User: The target is acyl carrier protein from Bacteroidota: MGIEEIIEKTNLIFVDEFEVDEDELSPDAVLRDALELDSLDYVDLVVAIESCFSVKLVAEDFKKVDTLQSFYDLLAEKVNA

The starting design is a 90-residue minibinder: SLFMALFEILLAIRHGELVPIEDVERLFSDMEREFGVDLSEQLEYIRRAFREAAGLPAEERRRILMDAFYTIKGDPTFGDVLERPRRAWQ

The two are predicted to dock like this:
């Protein structure tokens, strides 16, 4: 699965399921700032992403996540592993 | 750090993993110390949920535990703690 499809599907989840403002979804935006989610909401989002891409994300994976781009890169790594 | 610690515990619970109550107690103690709040009532609510979930199948256990955390999210004391890590990063 290519990075463009990963970005498209991920942003659809953000907008449609978590009501994130599409204007906040630039690749250089800090993920937590763009989403404005607490820890409970963040867990729900992660589980939705896991279901969409059939991957498992653990807390360790998020050590290298800062911007939206770094999150997309993590997903590409997991999907293409 | 406390945001990530809470996230880690909650993600493990949501995945259906067995999380010992002692890990939650330690986290609540750290939150009380960091934010200067008393979370005793909220922790006792979580303890009751852990007792209720004990011995049940994983799906029922994670539902009970996650529902309990969502319930105390509505509590003003715990709810304010959840928001503080977010503000600290803005």
């Amino acid at each position: 699965m290519g990075i463009e499809e990963i970005i498209e599907k991920t942003n659809l989840i953000f907008v449609d399921e978590f009501e994130v403002d599409e204007d906040e979804l630039s690749p250089d935006a800090v993920l937590r700032d763009a989403l404005e989610l607490d820890s409970l909401d963040y867990v729900d989002l992660v589980v939705a992403i896991e279901s969409c891409f059939s991957v498992k994300l653990v807390a360790e994976d998020f050590k290298k996540v800062d911007t939206l781009q770094s999150f997309y890169d993590l997903l590409a790594e997991k999907v293409n592993a | 750090s406390l945001f990530m610690a809470l996230f880690e515990i909650l993600l493990a619970i949501r995945h259906g993993e067995l999380v010992p109550i002692e890990d939650v107690e330690r986290l609540f103690s750290d939150m009380e110390r960091e934010f200067g709040v008393d979370l005793s009532e909220q922790l006792e609510y979580i303890r009751r949920a852990f007792r209720e979930a004990a011995g049940l199948p994983a799906e029922e256990r994670r539902r009970i535990l996650m529902d309990a955390f969502y319930t105390i999210k509505g509590d003003p004391t715990f709810g304010d703690v959840l928001e503080r890590p977010r503000r600290a990063w803005q």

Where does it sit?

Model: All structures and outcomes here are computed, and none is measured. The binder's first helix lies along a greasy patch formed by target Leu40, Tyr42, Val43, Val46, Val58, Ala59 and Phe62. Its fourth helix faces the acidic target residues Asp38, Asp41 and Asp44, and its tail reaches target Arg32.

User: Does mutating the binder with Leu10→Phe/Leu11→Phe leave binding unchanged?

Model: No, predicted binding goes down. Both rings touch more of the target, Phe10 adding Val43 and Phe11 adding Val46 and Leu57. However, binder Phe3 loses its backbone hydrogen bond to target Ser39, so the extra bulk may shift the helix.

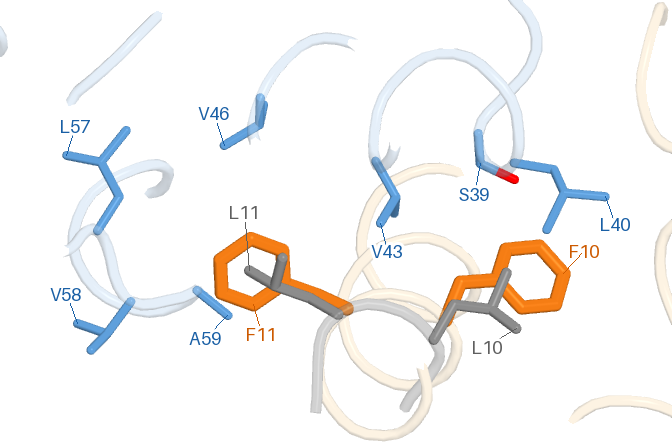
Leu10→Phe/Leu11→Phe near target Ser39, Leu40, Val43 and Val58, with old side chains gray, new ones orange and target residues blue. Only one of the repeated predictions is pictured each time, with dashes for its possible hydrogen bonds; a bond that most other predictions lack is treated as absent in the text.

User: Is Phe7→Met/Leu11→Met deleterious to binding?

Model: Yes, severely so in the prediction. Phe7 nestles among target Tyr42, Val43, Val46, Ala59 and Phe62, whereas Met7 reaches only Phe62. Met11 also leaves target Val43. Flexible chains probably fill this patch less well.

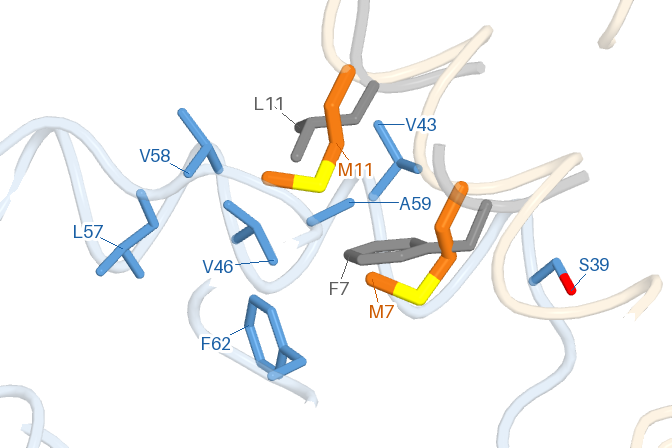
Phe7→Met/Leu11→Met near target Val43, Val58 and Phe62.

User: Does Leu11→Ala/Met66→Pro make this a better binder?

Model: No, a far worse one is predicted, with no reliable placement on the target. Alanine is too short to replace the leucine against target Val43 and Val58. Met66 only grazes target Leu40, but proline could disrupt the binder's fourth helix.

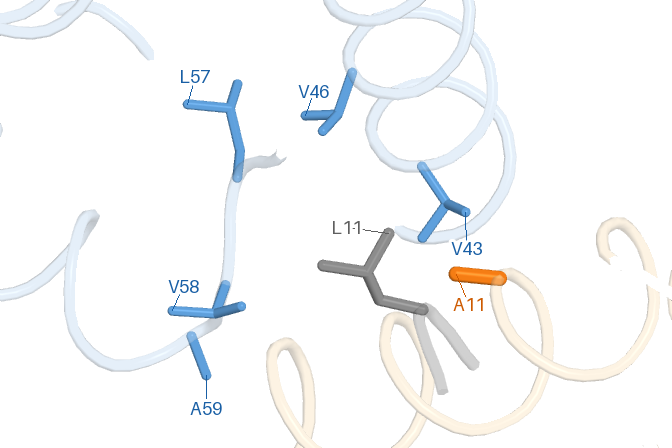
Leu11→Ala near target Val43, Val46 and Val58.

User: Would the His15→Tyr/Trp89→Asn variant be a stronger or a weaker candidate?

Model: Stronger, the prediction suggests, so it becomes the current lead. Tyr15 stays against target Lys56 and trades histidine's hydrogen bond to Glu50 for one to the Leu57 backbone. Binder Met4 now meets target Ala59 and Lys63, and binder Glu8 forms a salt bridge with Lys63. Asn89 mostly lets go of target Arg32, so the gain plausibly comes from the first helix.

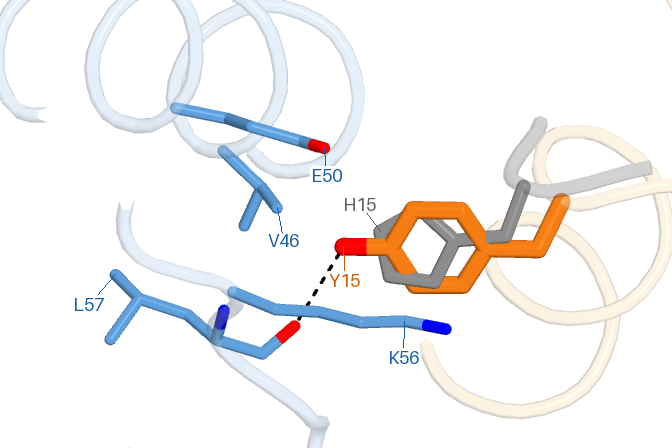
His15→Tyr near target Glu50, Lys56 and Leu57.

User: Does Leu6→Arg/Leu11→Lys render the binder less effective?

Model: Yes, much less effective, as modelled. Arg6 hydrogen-bonds to target Ser39 and Lys11 pairs with target Glu50, but position 11 gives up target Val46 and Val58, and binder Phe3 loses much of its grip. New polar bonds apparently cannot repay the lost packing.

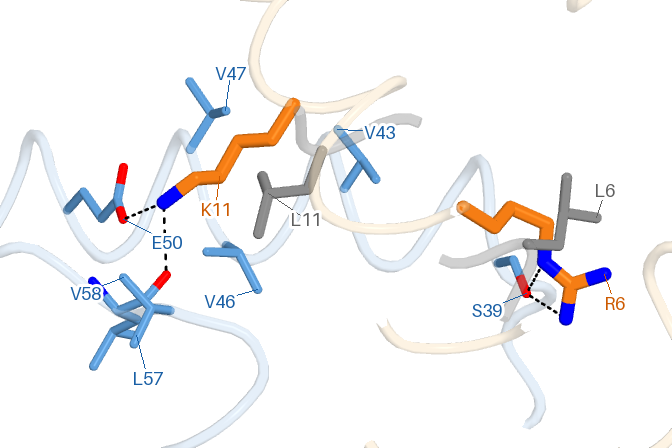
Leu6→Arg/Leu11→Lys near target Ser39, Val43, Glu50 and Val58.

User: Does the Glu8→Phe/Phe69→Leu variant bind less well than the current lead?

Model: Yes, it is predicted to bind far less well, and no dependable pose emerges. Phenylalanine cannot make Glu8's salt bridge with target Lys63. Phe69 only brushes target Leu40, so any harm from shrinking it may lie within the binder's fold.

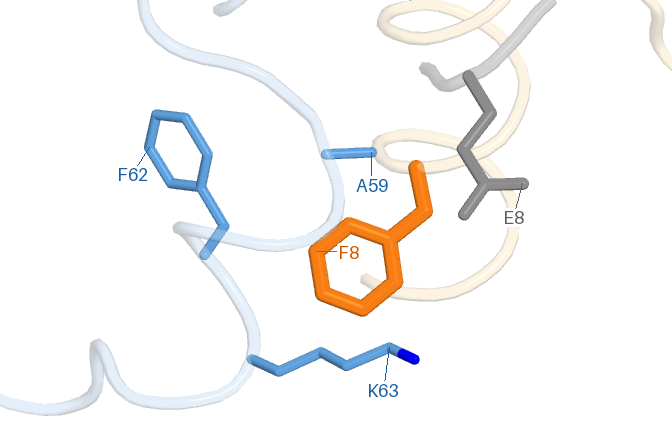
Glu8→Phe near target Ala59, Phe62 and Lys63.

User: Does Glu8→Arg/Asn89→Ser leave binding unchanged?

Model: No, computed binding goes down. Arg8 finds a salt bridge with target Glu60, but puts a positive charge beside target Lys63, the glutamate's former partner. That repulsion is a likely cost, since position 89 has little contact to lose.

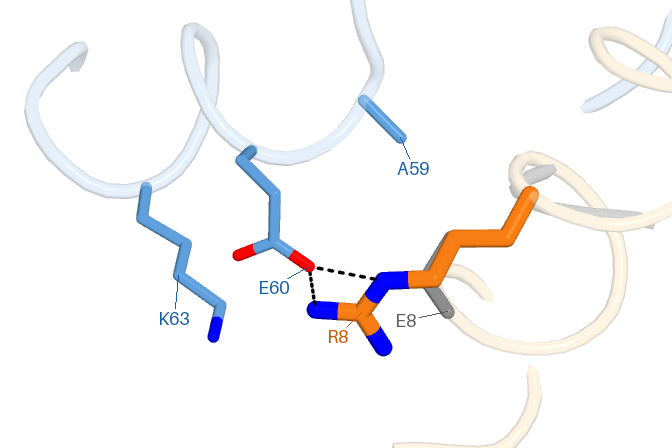
Glu8→Arg near target Ala59, Glu60 and Lys63.

User: Is Tyr15→Phe/Lys73→Arg deleterious to binding?

Model: No, it is predicted to be advantageous, and this is now the current lead. Phe15 gives up the hydrogen bond to target Leu57 but rests on Val46 as well as Lys56. Arg73 keeps lysine's salt bridges to target Asp38 and Asp41. Better nonpolar packing or arginine's broader charged group could explain the gain, which comes even though binder Glu8's salt bridge drops out of this model.

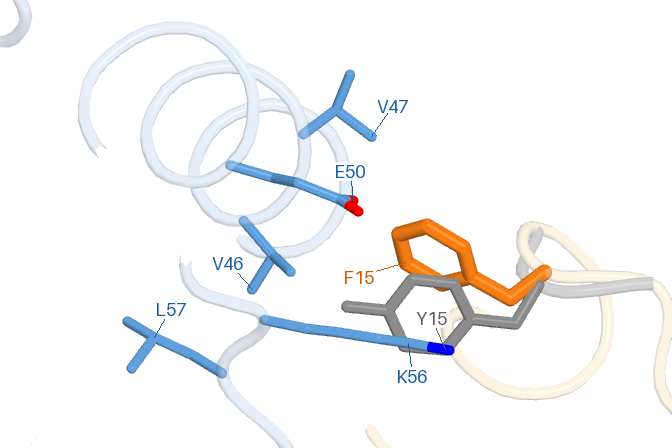
Tyr15→Phe near target Val46, Lys56 and Leu57.

User: Does Phe3→Asp/Met4→Leu make this a better binder?

Model: No, a worse one, by prediction. Asp3 keeps the backbone hydrogen bond to target Ser39 but loses the ring's packing against Arg32, Asp38, Ser39 and Tyr42. Leu4 holds target Lys63 but not Ala59. The start of the helix seems to cover too little surface.

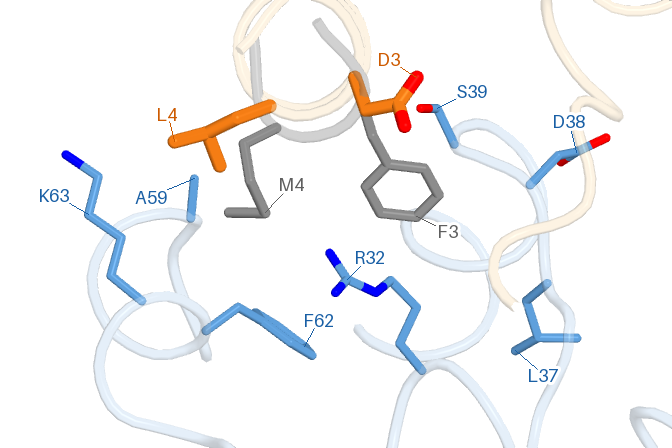
Phe3→Asp/Met4→Leu near target Arg32, Asp38, Ser39, Ala59 and Lys63.

User: Would the Phe3→Trp/Phe15→Glu variant be a stronger or a weaker candidate?

Model: Much weaker, according to the prediction. Trp3 keeps the phenylalanine's contacts and adds a hydrogen bond to the target's Leu37 backbone. Glu15 leaves target Val46 and hardly reaches Lys56. Putting a charge at that greasy edge is the likelier cause, though neither mutation appears alone.

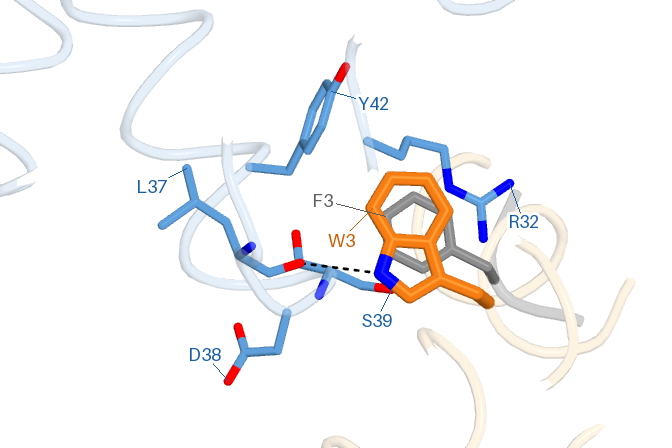
Phe3→Trp near target Arg32, Leu37, Ser39 and Tyr42.

User: Does Pro85→Glu/Asn89→Trp render the binder less effective?

Model: No, it is modelled as more effective and takes over as the current lead. The restored Trp89 lies against target Arg32 and Tyr42, and makes a backbone hydrogen bond to Arg32 in place of Pro85's. Glu85 only skims target Ser39, so the large ring probably supplies the gain, even as binder Phe3 leaves Arg32.

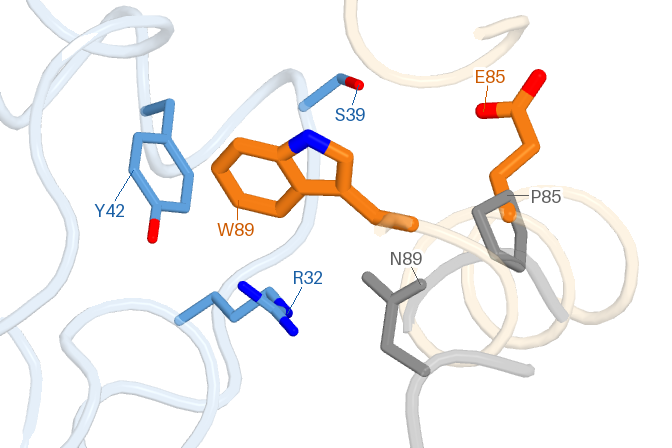
Pro85→Glu/Asn89→Trp near target Arg32, Ser39 and Tyr42, with the old binder laid onto the new pose.

User: Does the Arg14→Ala/Arg73→Gln variant bind less well than the current lead?

Model: Yes, less well in the prediction. Ala14 lacks the long chain that covers target Val43 and Val47. Gln73 still reaches target Asp38 and Asp41, but with neutral hydrogen bonds instead of salt bridges. Either loss could matter.

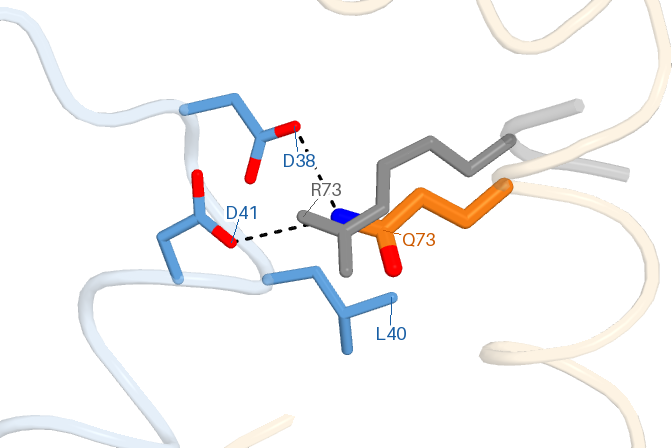
Arg73→Gln near target Asp38, Leu40 and Asp41.

User: Does Phe7→Tyr/Glu8→Ile leave binding unchanged?

Model: No, predicted binding falls sharply. Tyr7 loses target Val46 and Phe62, perhaps because its hydroxyl is poorly tolerated in that nonpolar hollow. Ile8 cannot make the salt bridge to target Lys63, which Glu8 has regained in the current lead.

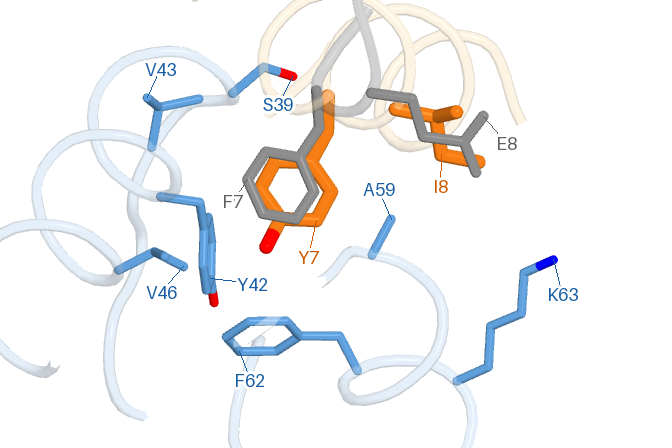
Phe7→Tyr/Glu8→Ile near target Val46, Ala59, Phe62 and Lys63.

User: Is Phe3→Gln/Phe7→Glu deleterious to binding?

Model: Yes, the computed loss is large. Gln3 loses the backbone hydrogen bond to target Ser39 and keeps only glancing contacts. Glu7 leaves target Val43, Val46, Ala59 and Phe62 and pairs with Arg32. That salt bridge seems a poor substitute for the packing of both rings.

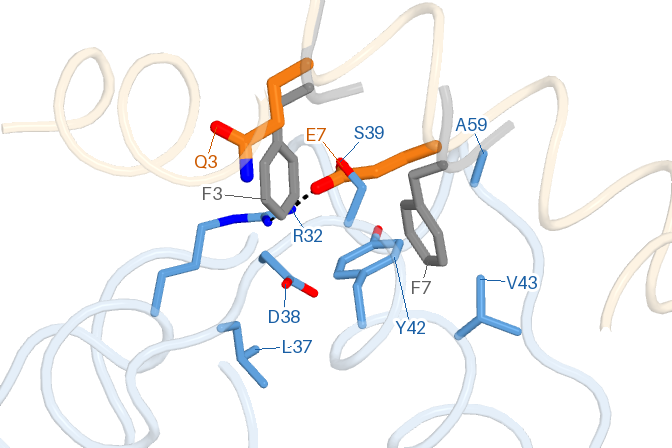
Phe3→Gln/Phe7→Glu near target Arg32, Ser39, Tyr42 and Val43.

User: Does Tyr70→Glu/Glu85→Arg make this a better binder?

Model: No, the prediction is for a worse one. Tyr70 covers target Leu40 and hydrogen-bonds to Asp44, whereas Glu70 does neither and probably repels that aspartate. Arg85 finds no lasting partner.

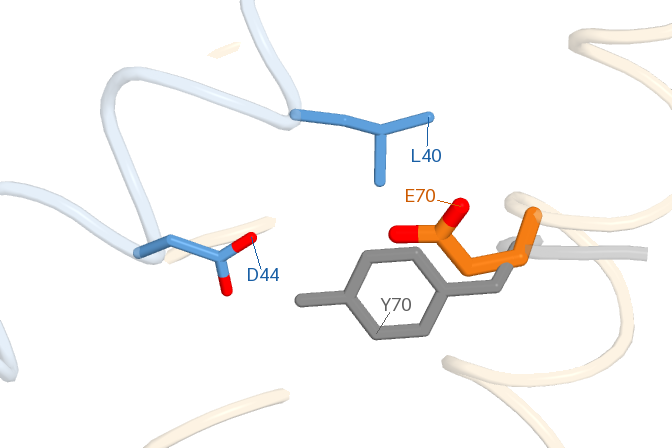
Tyr70→Glu near target Leu40 and Asp44.

User: Would the Phe15→Gln/Tyr70→Phe variant be a stronger or a weaker candidate?

Model: Weaker, it seems from the model. Gln15 hydrogen-bonds to the target's Leu57 backbone, as Tyr15 does, but without the ring's packing on Val46 and Lys56. Phe70 keeps target Leu40 but has no hydroxyl for Asp44. Both losses may contribute.

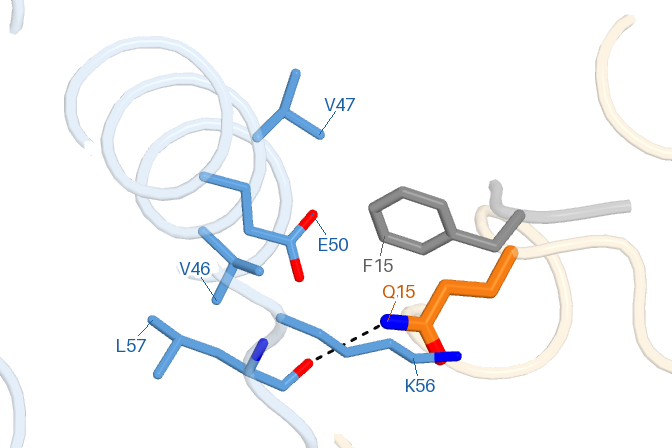
Phe15→Gln near target Val46, Lys56 and Leu57.

User: Does Glu8→Tyr/Glu85→Pro render the binder less effective?

Model: Yes, it is predicted to be far less effective. Tyr8 lies against target Ala59 and Lys63, replacing the salt bridge with a hydrogen bond, while binder Met4 loses both residues. The ring may crowd out its neighbor. Pro85 makes no stable contact.

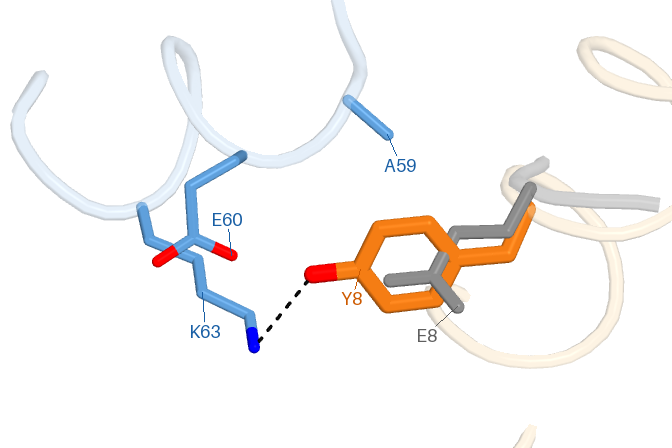
Glu8→Tyr near target Ala59, Glu60 and Lys63.

User: Which design is best overall?

Model: The best is the lead produced by Pro85→Glu/Asn89→Trp: SLFMALFEILLAIRFGELVPIEDVERLFSDMEREFGVDLSEQLEYIRRAFREAAGLPAEERRRILMDAFYTIRGDPTFGDVLERERRAWQ

It differs from the start by His15→Phe/Lys73→Arg/Pro85→Glu, with Trp89 restored. It is predicted to bind far better than the starting design, and its interface is modelled with confidence.

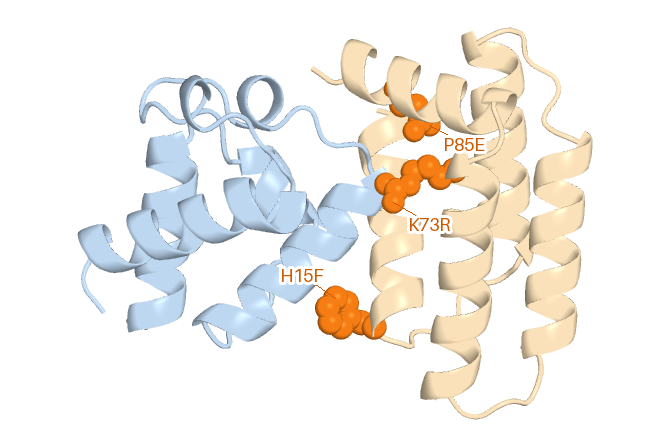
The whole final complex, with the target pale blue, the binder pale orange and the side chains that differ from the start as orange spheres.

User: What does this target want from a binder?

Model: The predictions favor a closely fitted nonpolar face on the first helix, though paired mutations leave each position's share uncertain. Binder Phe7 fills the hollow by target Tyr42, Val46 and Phe62, and Leu11 covers target Val43, Val46 and Val58. Binder Phe3 sits at target Ser39 and Tyr42, with Leu6 and Leu10 alongside, while an aromatic ring at 15, phenylalanine in the best design, covers target Val46 and Lys56.

Around that face, they favor matched charges and hydrogen bonds: binder Glu8 for target Lys63, Arg73 for target Asp38 and Asp41, and Tyr70 for target Asp44. The long chains of binder Met4 and Arg14 add packing, as does Trp89 against target Arg32 and Tyr42.

The predictions disfavor resizing or adding polarity at binder positions 7 and 11, replacing the rings at 3 and 15 with acids or amides, removing the negative charge at 8, and placing an acid beside target Asp44. New polar bonds tend not to compensate when the central packing is lost.